# Side-chain replacements in a nanobody against a Cyclobacteriaceae ATP-dependent zinc protease

Target protease, possibly a single domain: MKIIGRKERIHLPDWGVKNIIAKVDTGAYTSSIHCSHIAVDDGGVLHFVVLDPSHKQYKNTVQQTSTYEVKKVTSSSGQSEMRYKVKTRVVIFEEEIEAEFTLTNRSEMKYPILLGRKLLKGRFLVDVSKMYLAKKSKRTAL

Starting nanobody (VHH): QVQLVETGGGLVQPGGSLRLSCTASGFTISDNFMTWYRQAPGKQRELVAVITDSGSATNYTDSVRGRFTISRDNTKNMVYLQMNSLKPEDTAVYYCNVLSRRSWGQGTQVTVSS

Structure prediction before any mutation:
Amino acid sequence: MKIIGRKERIHLPDWGVKNIIAKVDTGAYTSSIHCSHIAVDDGGVLHFVVLDPSHKQYKNTVQQTSTYEVKKVTSSSGQSEMRYKVKTRVVIFEEEIEAEFTLTNRSEMKYPILLGRKLLKGRFLVDVSKMYLAKKSKRTAL
Amino acid sequence: QVQLVETGGGLVQPGGSLRLSCTASGFTISDNFMTWYRQAPGKQRELVAVITDSGSATNYTDSVRGRFTISRDNTKNMVYLQMNSLKPEDTAVYYCNVLSRRSWGQGTQVTVSS
């Protein structure tokens, strides 16, 4: 089982996002990602924009999927909202993982990607004293 | 009364260009994703282009990517579709809509023919 730091660099190839910092959040079950725009069309297709222009990795492309789950969540103010959960491929430690992400629209988040326990369970041990362990060592031939 | 009125269609030769306009009344478009759809005779209506409420992101169906450009002017309450390098398969009635809305205007006919 690999050691993961409190923050790691990942890729999200299905969405064209490369080398972005994700924060490990053991307080969350499901991973989350900031999306600046989220809407469902008349045919039930989900449209969303990953990240926003403040992020270097932002693409100005509306993503679409008909395959998603809807999850009811309660905000800190007690208000309920509907959030969408989608699957995408995550590349970390040069390994590809299919992971689920709850889409959130929170522009003030310092780290737009949180990795939750569902992704971590059975794959990683968390060392909160470390970060960026997923980078290749200088001796990449090994 | 909520209305979306499409204009700018017409008859054009293959390789030609048209600019479609969509004027919204009875509401403001500024909080909504806006779309262009098209419907060819005997076919289902298909999504052509989508643009976010701010205009910061777009997407297109594969058959028009690189040829069509959706844009919006929230201050004028208008959406546009610039159509370049038109092909006979682009012949259809074109509709503007709010992404989640289920009612449709009259549309505007685009015919690409020699």

## The site

The site comprises target strand residues H37–D41, H47–V49 and Q64, and loop residues D42, Y58 and N60–V62. Numbering is sequential along each chain, not by an antibody scheme. All structures and binding effects are computed estimates, and none is measured.

Initially, the binder's F33 (CDR1) rests on target H37, A39 and H47. Its CDR2 hydrogen-bonds to H37 and runs alongside the N60–V62 loop, while CDR3 reaches A39, D41, D42 and H47. Replacements are always in the binder, and each mutant is built on and compared with the incumbent, the best design so far.

## CDR2 beside target H37 and V62

Predicted binding under T52V+T58H is improved. V52 lies against target H37 as threonine did, with a methyl in place of the hydroxyl, which may suit the ring better. Binder H58 keeps the main-chain hydrogen bonds to target N60 and V62. Binder S56 loses its bond to H37, and A57 its contact with T61, so the contacts do not explain the gain. This mutant becomes the incumbent.

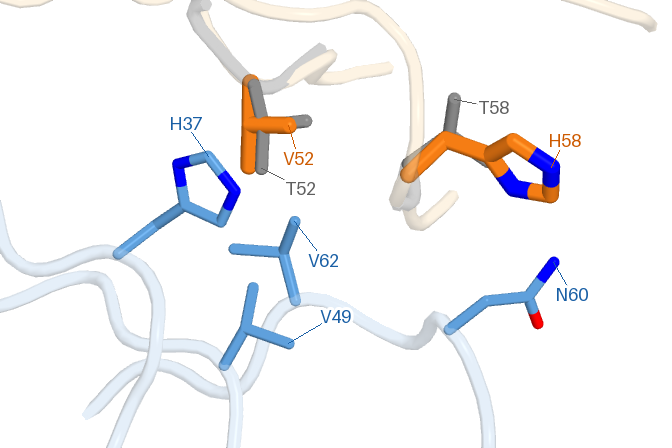
T52V+T58H near target H37, V49, N60 and V62, with old side chains gray, new ones orange and target residues blue. Only one of the repeated predictions is pictured each time, with dashes for its possible hydrogen bonds; the text follows the consensus of the predictions, so the two can differ.

## Target V62 and the A39–D42 stretch

Following V50T+N59M+L99S, the nanobody is predicted to bind far more weakly, and it cannot be placed reliably. In the incumbent, binder V50 touches target V62, N59 hydrogen-bonds to the V62 backbone, and L99 covers A39, D41 and H47. Two nonpolar side chains turn polar, and methionine lacks asparagine's amide. Any of these could be responsible.

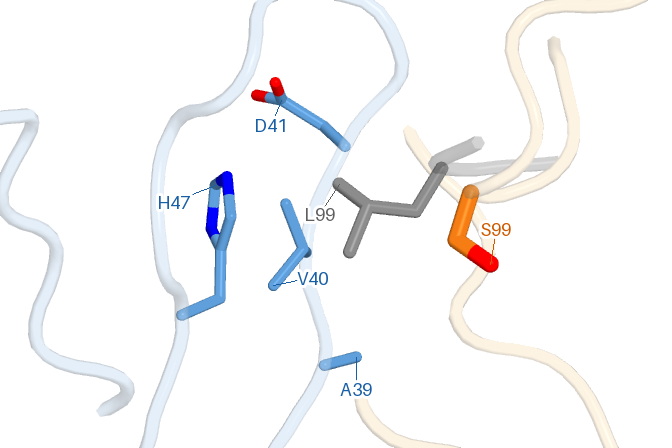
L99S, laid onto the incumbent's pose, with target A39, V40, D41 and H47.

Relative to the incumbent, N59F+R102K makes a much poorer predicted binder, with no dependable docking. Phenylalanine cannot reproduce the side-chain bond from binder N59 to target V62. Lysine keeps the charge of R102 but lacks the broad guanidinium group, which may matter beside target D42.

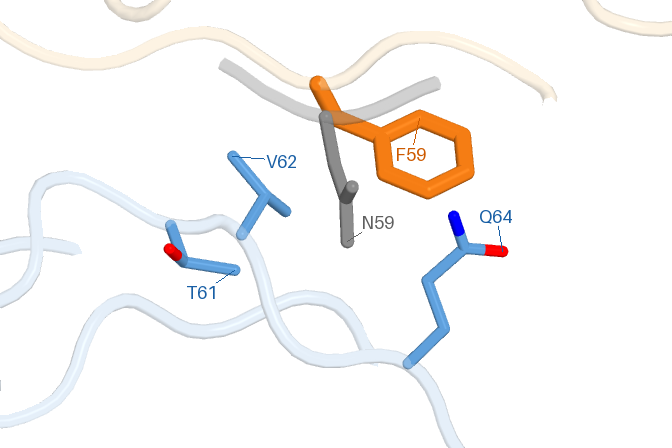
N59F with target T61, V62 and Q64.

In silico, the affinity of A57S+N59D declines steeply, and its placement is uncertain. Binder A57 had nestled against target V49 and N60, where a hydroxyl may be unwelcome. Aspartate matches the shape of N59 but cannot donate a hydrogen bond, a plausible liability next to the V62 backbone.

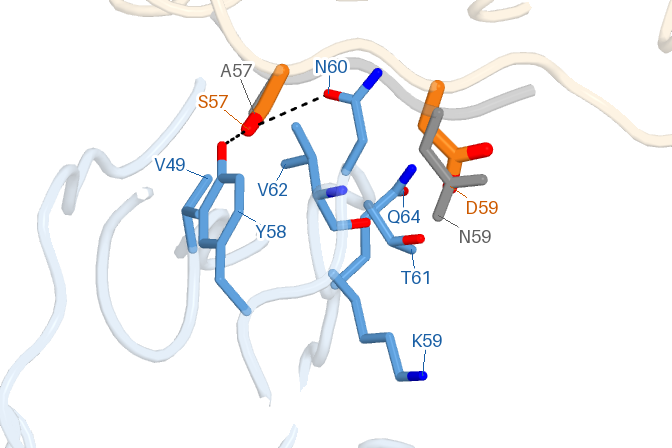
A57S+N59D with target V49, Y58, N60, T61, V62 and Q64.

L99K+R102Q appears in the model to impair binding severely, leaving no trustworthy complex. Lysine might seem a partner for target D41, but the leucine it replaces also lay against A39 and H47, where a charge could be costly to bury. Glutamine meanwhile removes the positive charge beside target D42. The incumbent remains T52V+T58H.

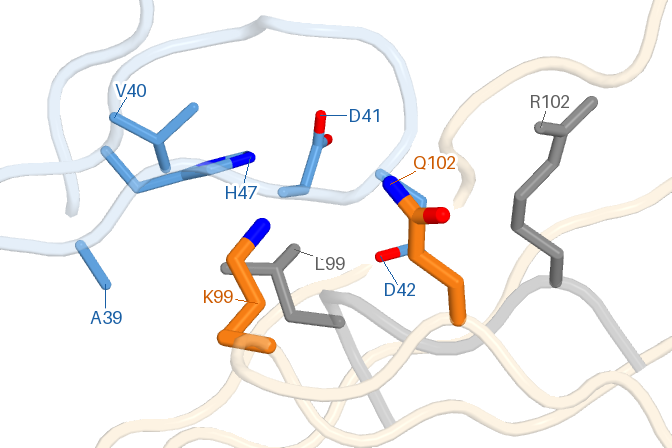
L99K+R102Q with target A39, V40, D41, D42 and H47.

## The rim around target P53

Computed binding under D31S+S54Y is improved. Binder S54 only grazed target H37, whereas Y54 spreads over S36, H37, D52 and P53. S31 brushes H37, where aspartate had no lasting contact. Elsewhere, binder F33 gains target V62 and S100 bonds to the V40 backbone, while binder D53 loses its bond to H37. The tyrosine's wider footprint is a plausible contributor, though neither replacement is tested alone. Both are carried forward.

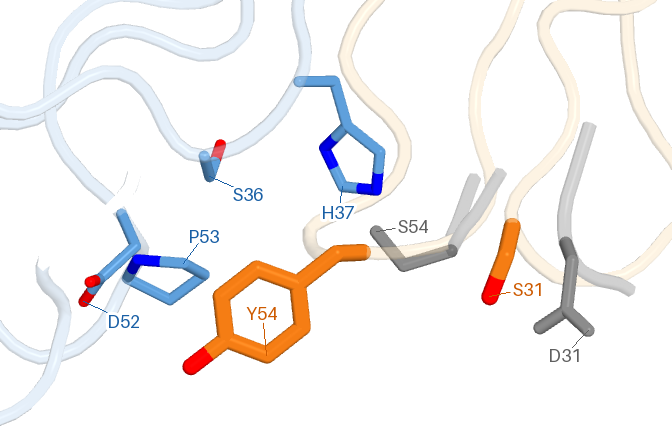
D31S+S54Y with target S36, H37, D52 and P53, the old binder laid onto the new pose.

Following V50A+G55S+H58Q, the nanobody is expected to bind far more weakly, and no clear binding mode emerges. Alanine shortens the binder's reach toward target V62. Binder G55 had skimmed target P53, Y58 and N60, and serine may restrict the backbone there. The bonds from binder H58 use its main chain, so any effect of glutamine is presumably indirect.

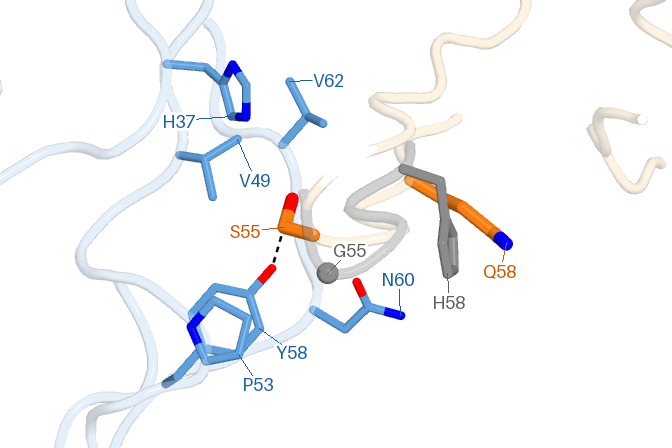
G55S+H58Q with target H37, V49, P53, Y58, N60 and V62.

## CDR1 against the target strands

Relative to the incumbent, F33K+H58Y is modelled as a far poorer binder, without a reliable orientation. Binder F33 had covered target H37, I38, A39, H47, V49 and V62. A flexible, charged lysine is probably a poor substitute on this largely uncharged surface. Tyrosine could in principle keep the main-chain pairing of binder H58, and its share of the loss is unknown.

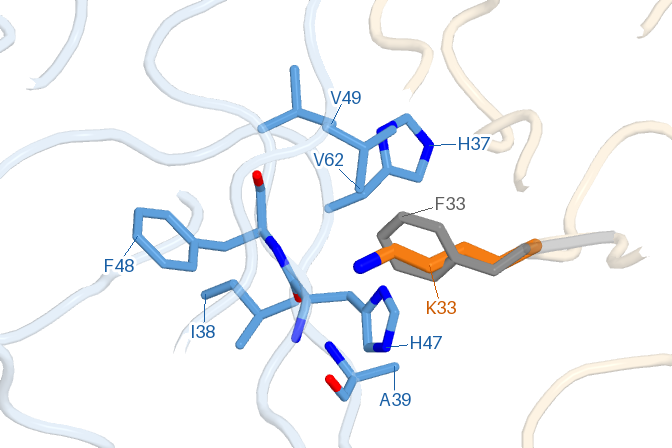
F33K, laid onto the incumbent's pose, with target H37, I38, A39, H47, V49 and V62.

In silico, the affinity of F33R+Y54I+S100W falls far below the incumbent's, and the docking is unresolved. Arginine again brings charge to the patch under binder F33. Isoleucine removes the ring that lay over target P53, and tryptophan substitutes bulk for the serine that bonded to the target V40 backbone.

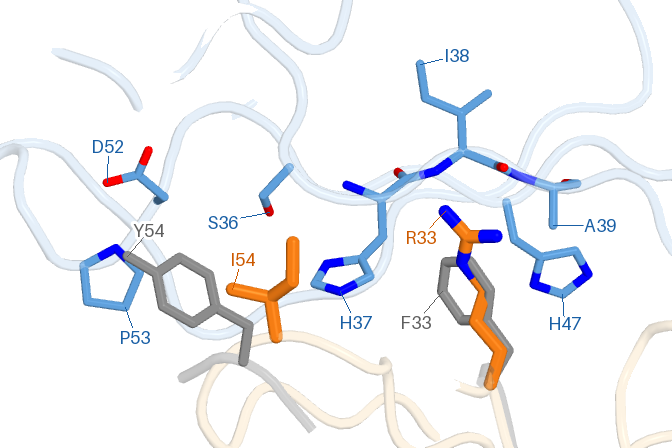
F33R+Y54I, laid onto the incumbent's pose, with target S36, H37, A39, H47, D52 and P53.

## The CDR2 turn and its neighbors

Y54S+A57S+H58T appears to impair predicted binding greatly. Binder positions 54 and 58 revert to their starting residues, and the nanobody shifts on the target. S54 retains only a glancing contact with target H37, and binder F33 loses V62. S57 stays against target V49 and N60 and gains a hydrogen bond to Y58, but leaves T61. Binder T58 keeps the main-chain pairing. The lost surface contact may outweigh the added bond.

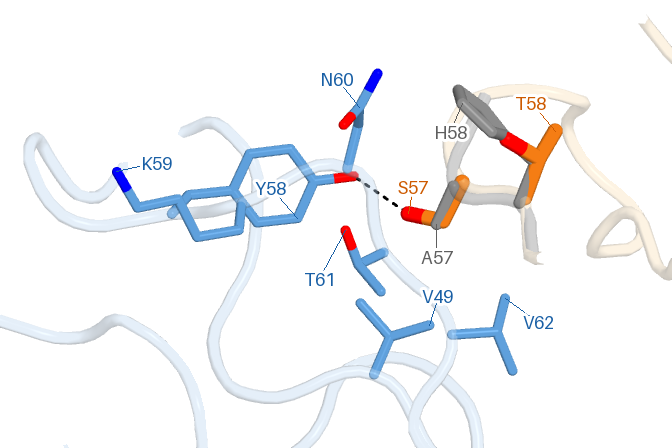
A57S+H58T with target V49, Y58, N60, T61 and V62.

Modelled binding under G55S+L99F is strongly impaired. Binder S55 now touches and hydrogen-bonds to target Y58, and F99 adds V40 to the leucine's contacts, while binder S100 loses its bond to the V40 backbone. The contacts alone do not account for so large a decline. Strain from replacing glycine, or crowding by the ring, is possible.

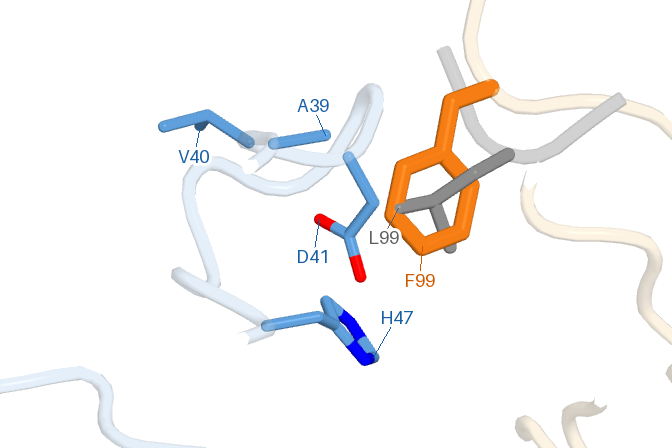
L99F with target A39, V40, D41 and H47.

Following Y54R+N59F, the nanobody is predicted to bind much more weakly, with no settled position. Arginine could pair with target D52 but may not reproduce tyrosine's fit over H37 and P53. Phenylalanine again removes the amide that binder N59 offered to the V62 backbone.

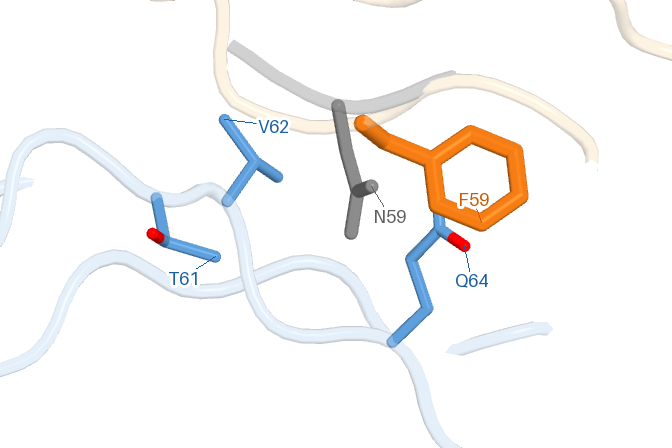
N59F, laid onto the incumbent's pose, with target T61, V62 and Q64.

## The face formed by target H37, A39 and H47

Relative to the incumbent, F33L+V52I makes a far poorer binder in the prediction. Binder L33 still meets target H37 and V62 but gives up I38, A39, H47 and V49, while I52 contacts H37 as valine did. The shrunken footprint suggests that position 33 needs breadth as well as hydrophobicity, although the larger isoleucine may also contribute.

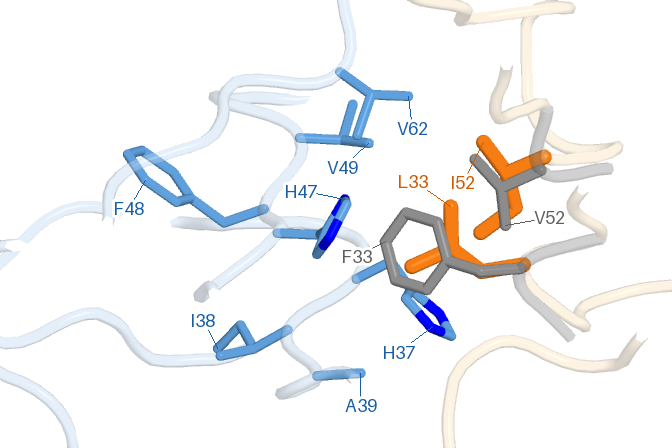
F33L+V52I with target H37, I38, A39, H47, V49 and V62.

In silico, the affinity of F33P+V50S+A57S drops sharply, and no credible complex forms. Proline removes the ring that spanned the target strands and constrains the CDR1 backbone. The serines add hydroxyls where binder V50 and A57 had met target V62 and V49, so the mutant probably loses nonpolar contact in several places. The incumbent is still T52V+T58H+D31S+S54Y.

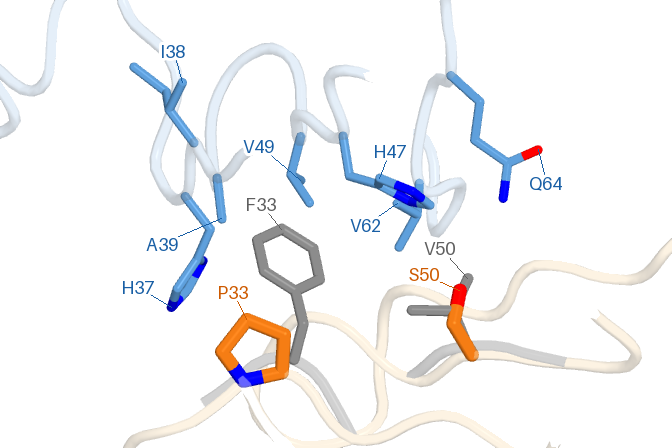
F33P+V50S, laid onto the incumbent's pose, with target H37, I38, A39, H47, V49 and V62.

F33W+D53E+S56D appears to improve computed binding. Binder W33 keeps the phenylalanine's contacts except target V49. Binder D53 had no stable partner, whereas the longer E53 lies against target H37 and hydrogen-bonds to it through both side chain and backbone. D56, like serine, only skims target N60. Binder A57 gains a backbone bond to N60, and S100 loses its bond to V40. A broad ring and a firmer hold on H37 plausibly help, but their effects cannot be separated. All three replacements are kept.

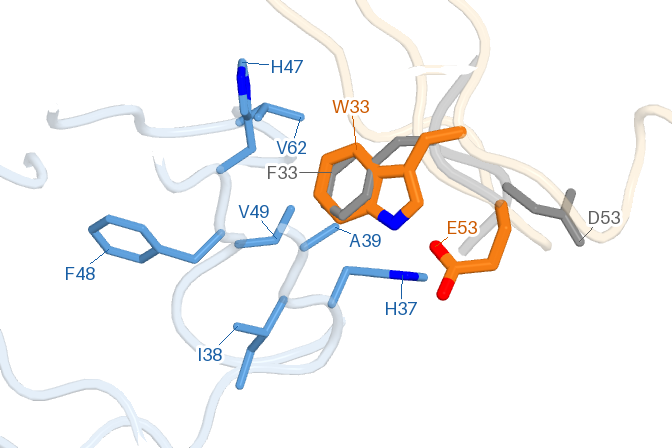
F33W+D53E with target H37, I38, A39, H47, V49 and V62.

## The assembled interface

The best design is D31S+F33W+T52V+D53E+S54Y+S56D+T58H. It is predicted to bind far better than the starting nanobody, and its interface is modelled with confidence.

Its sequence: QVQLVETGGGLVQPGGSLRLSCTASGFTISSNWMTWYRQAPGKQRELVAVIVEYGDAHNYTDSVRGRFTISRDNTKNMVYLQMNSLKPEDTAVYYCNVLSRRSWGQGTQVTVSS

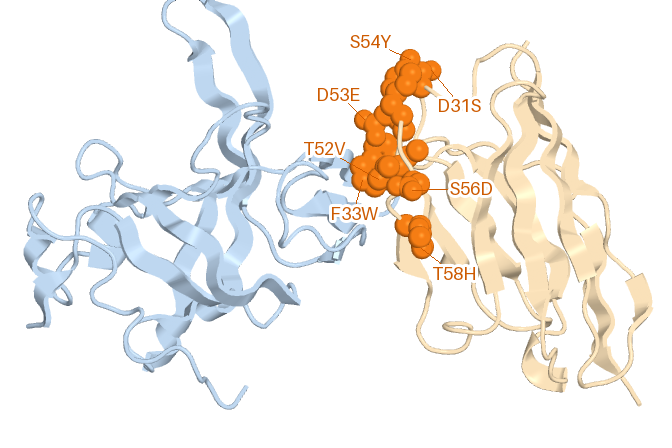
The final complex, with the target pale blue, the binder pale orange and side chains that differ from the start as orange spheres.

## What the target wants

The predictions favor a broad aromatic at binder position 33, tryptophan or phenylalanine, spanning target H37, I38, A39, H47 and V62. Around H37, they favor valine at binder position 52 and a hydrogen-bonding glutamate at 53. Tyrosine at 54 accompanies a gain and every mutant replacing it fares much worse, although it is not among the final design's principal contacts.

Along the target's N60–V62 loop, the favored binder has nonpolar V50 and A57, main-chain pairing through H58, and an amide at 59 for the V62 backbone, with glycine retained at 55. In CDR3, it keeps leucine at 99 over target A39, D41 and H47, and arginine at 102 beside D42.

The predictions disfavor charged or nonaromatic residues at binder position 33, smaller or polar residues at 50, serine at 55 or 57, loss of the N59 amide, and polar or bulkier residues at 99. Added contacts do not by themselves signal a better design. Because every mutant combines replacements, these preferences are inferences from recurring patterns.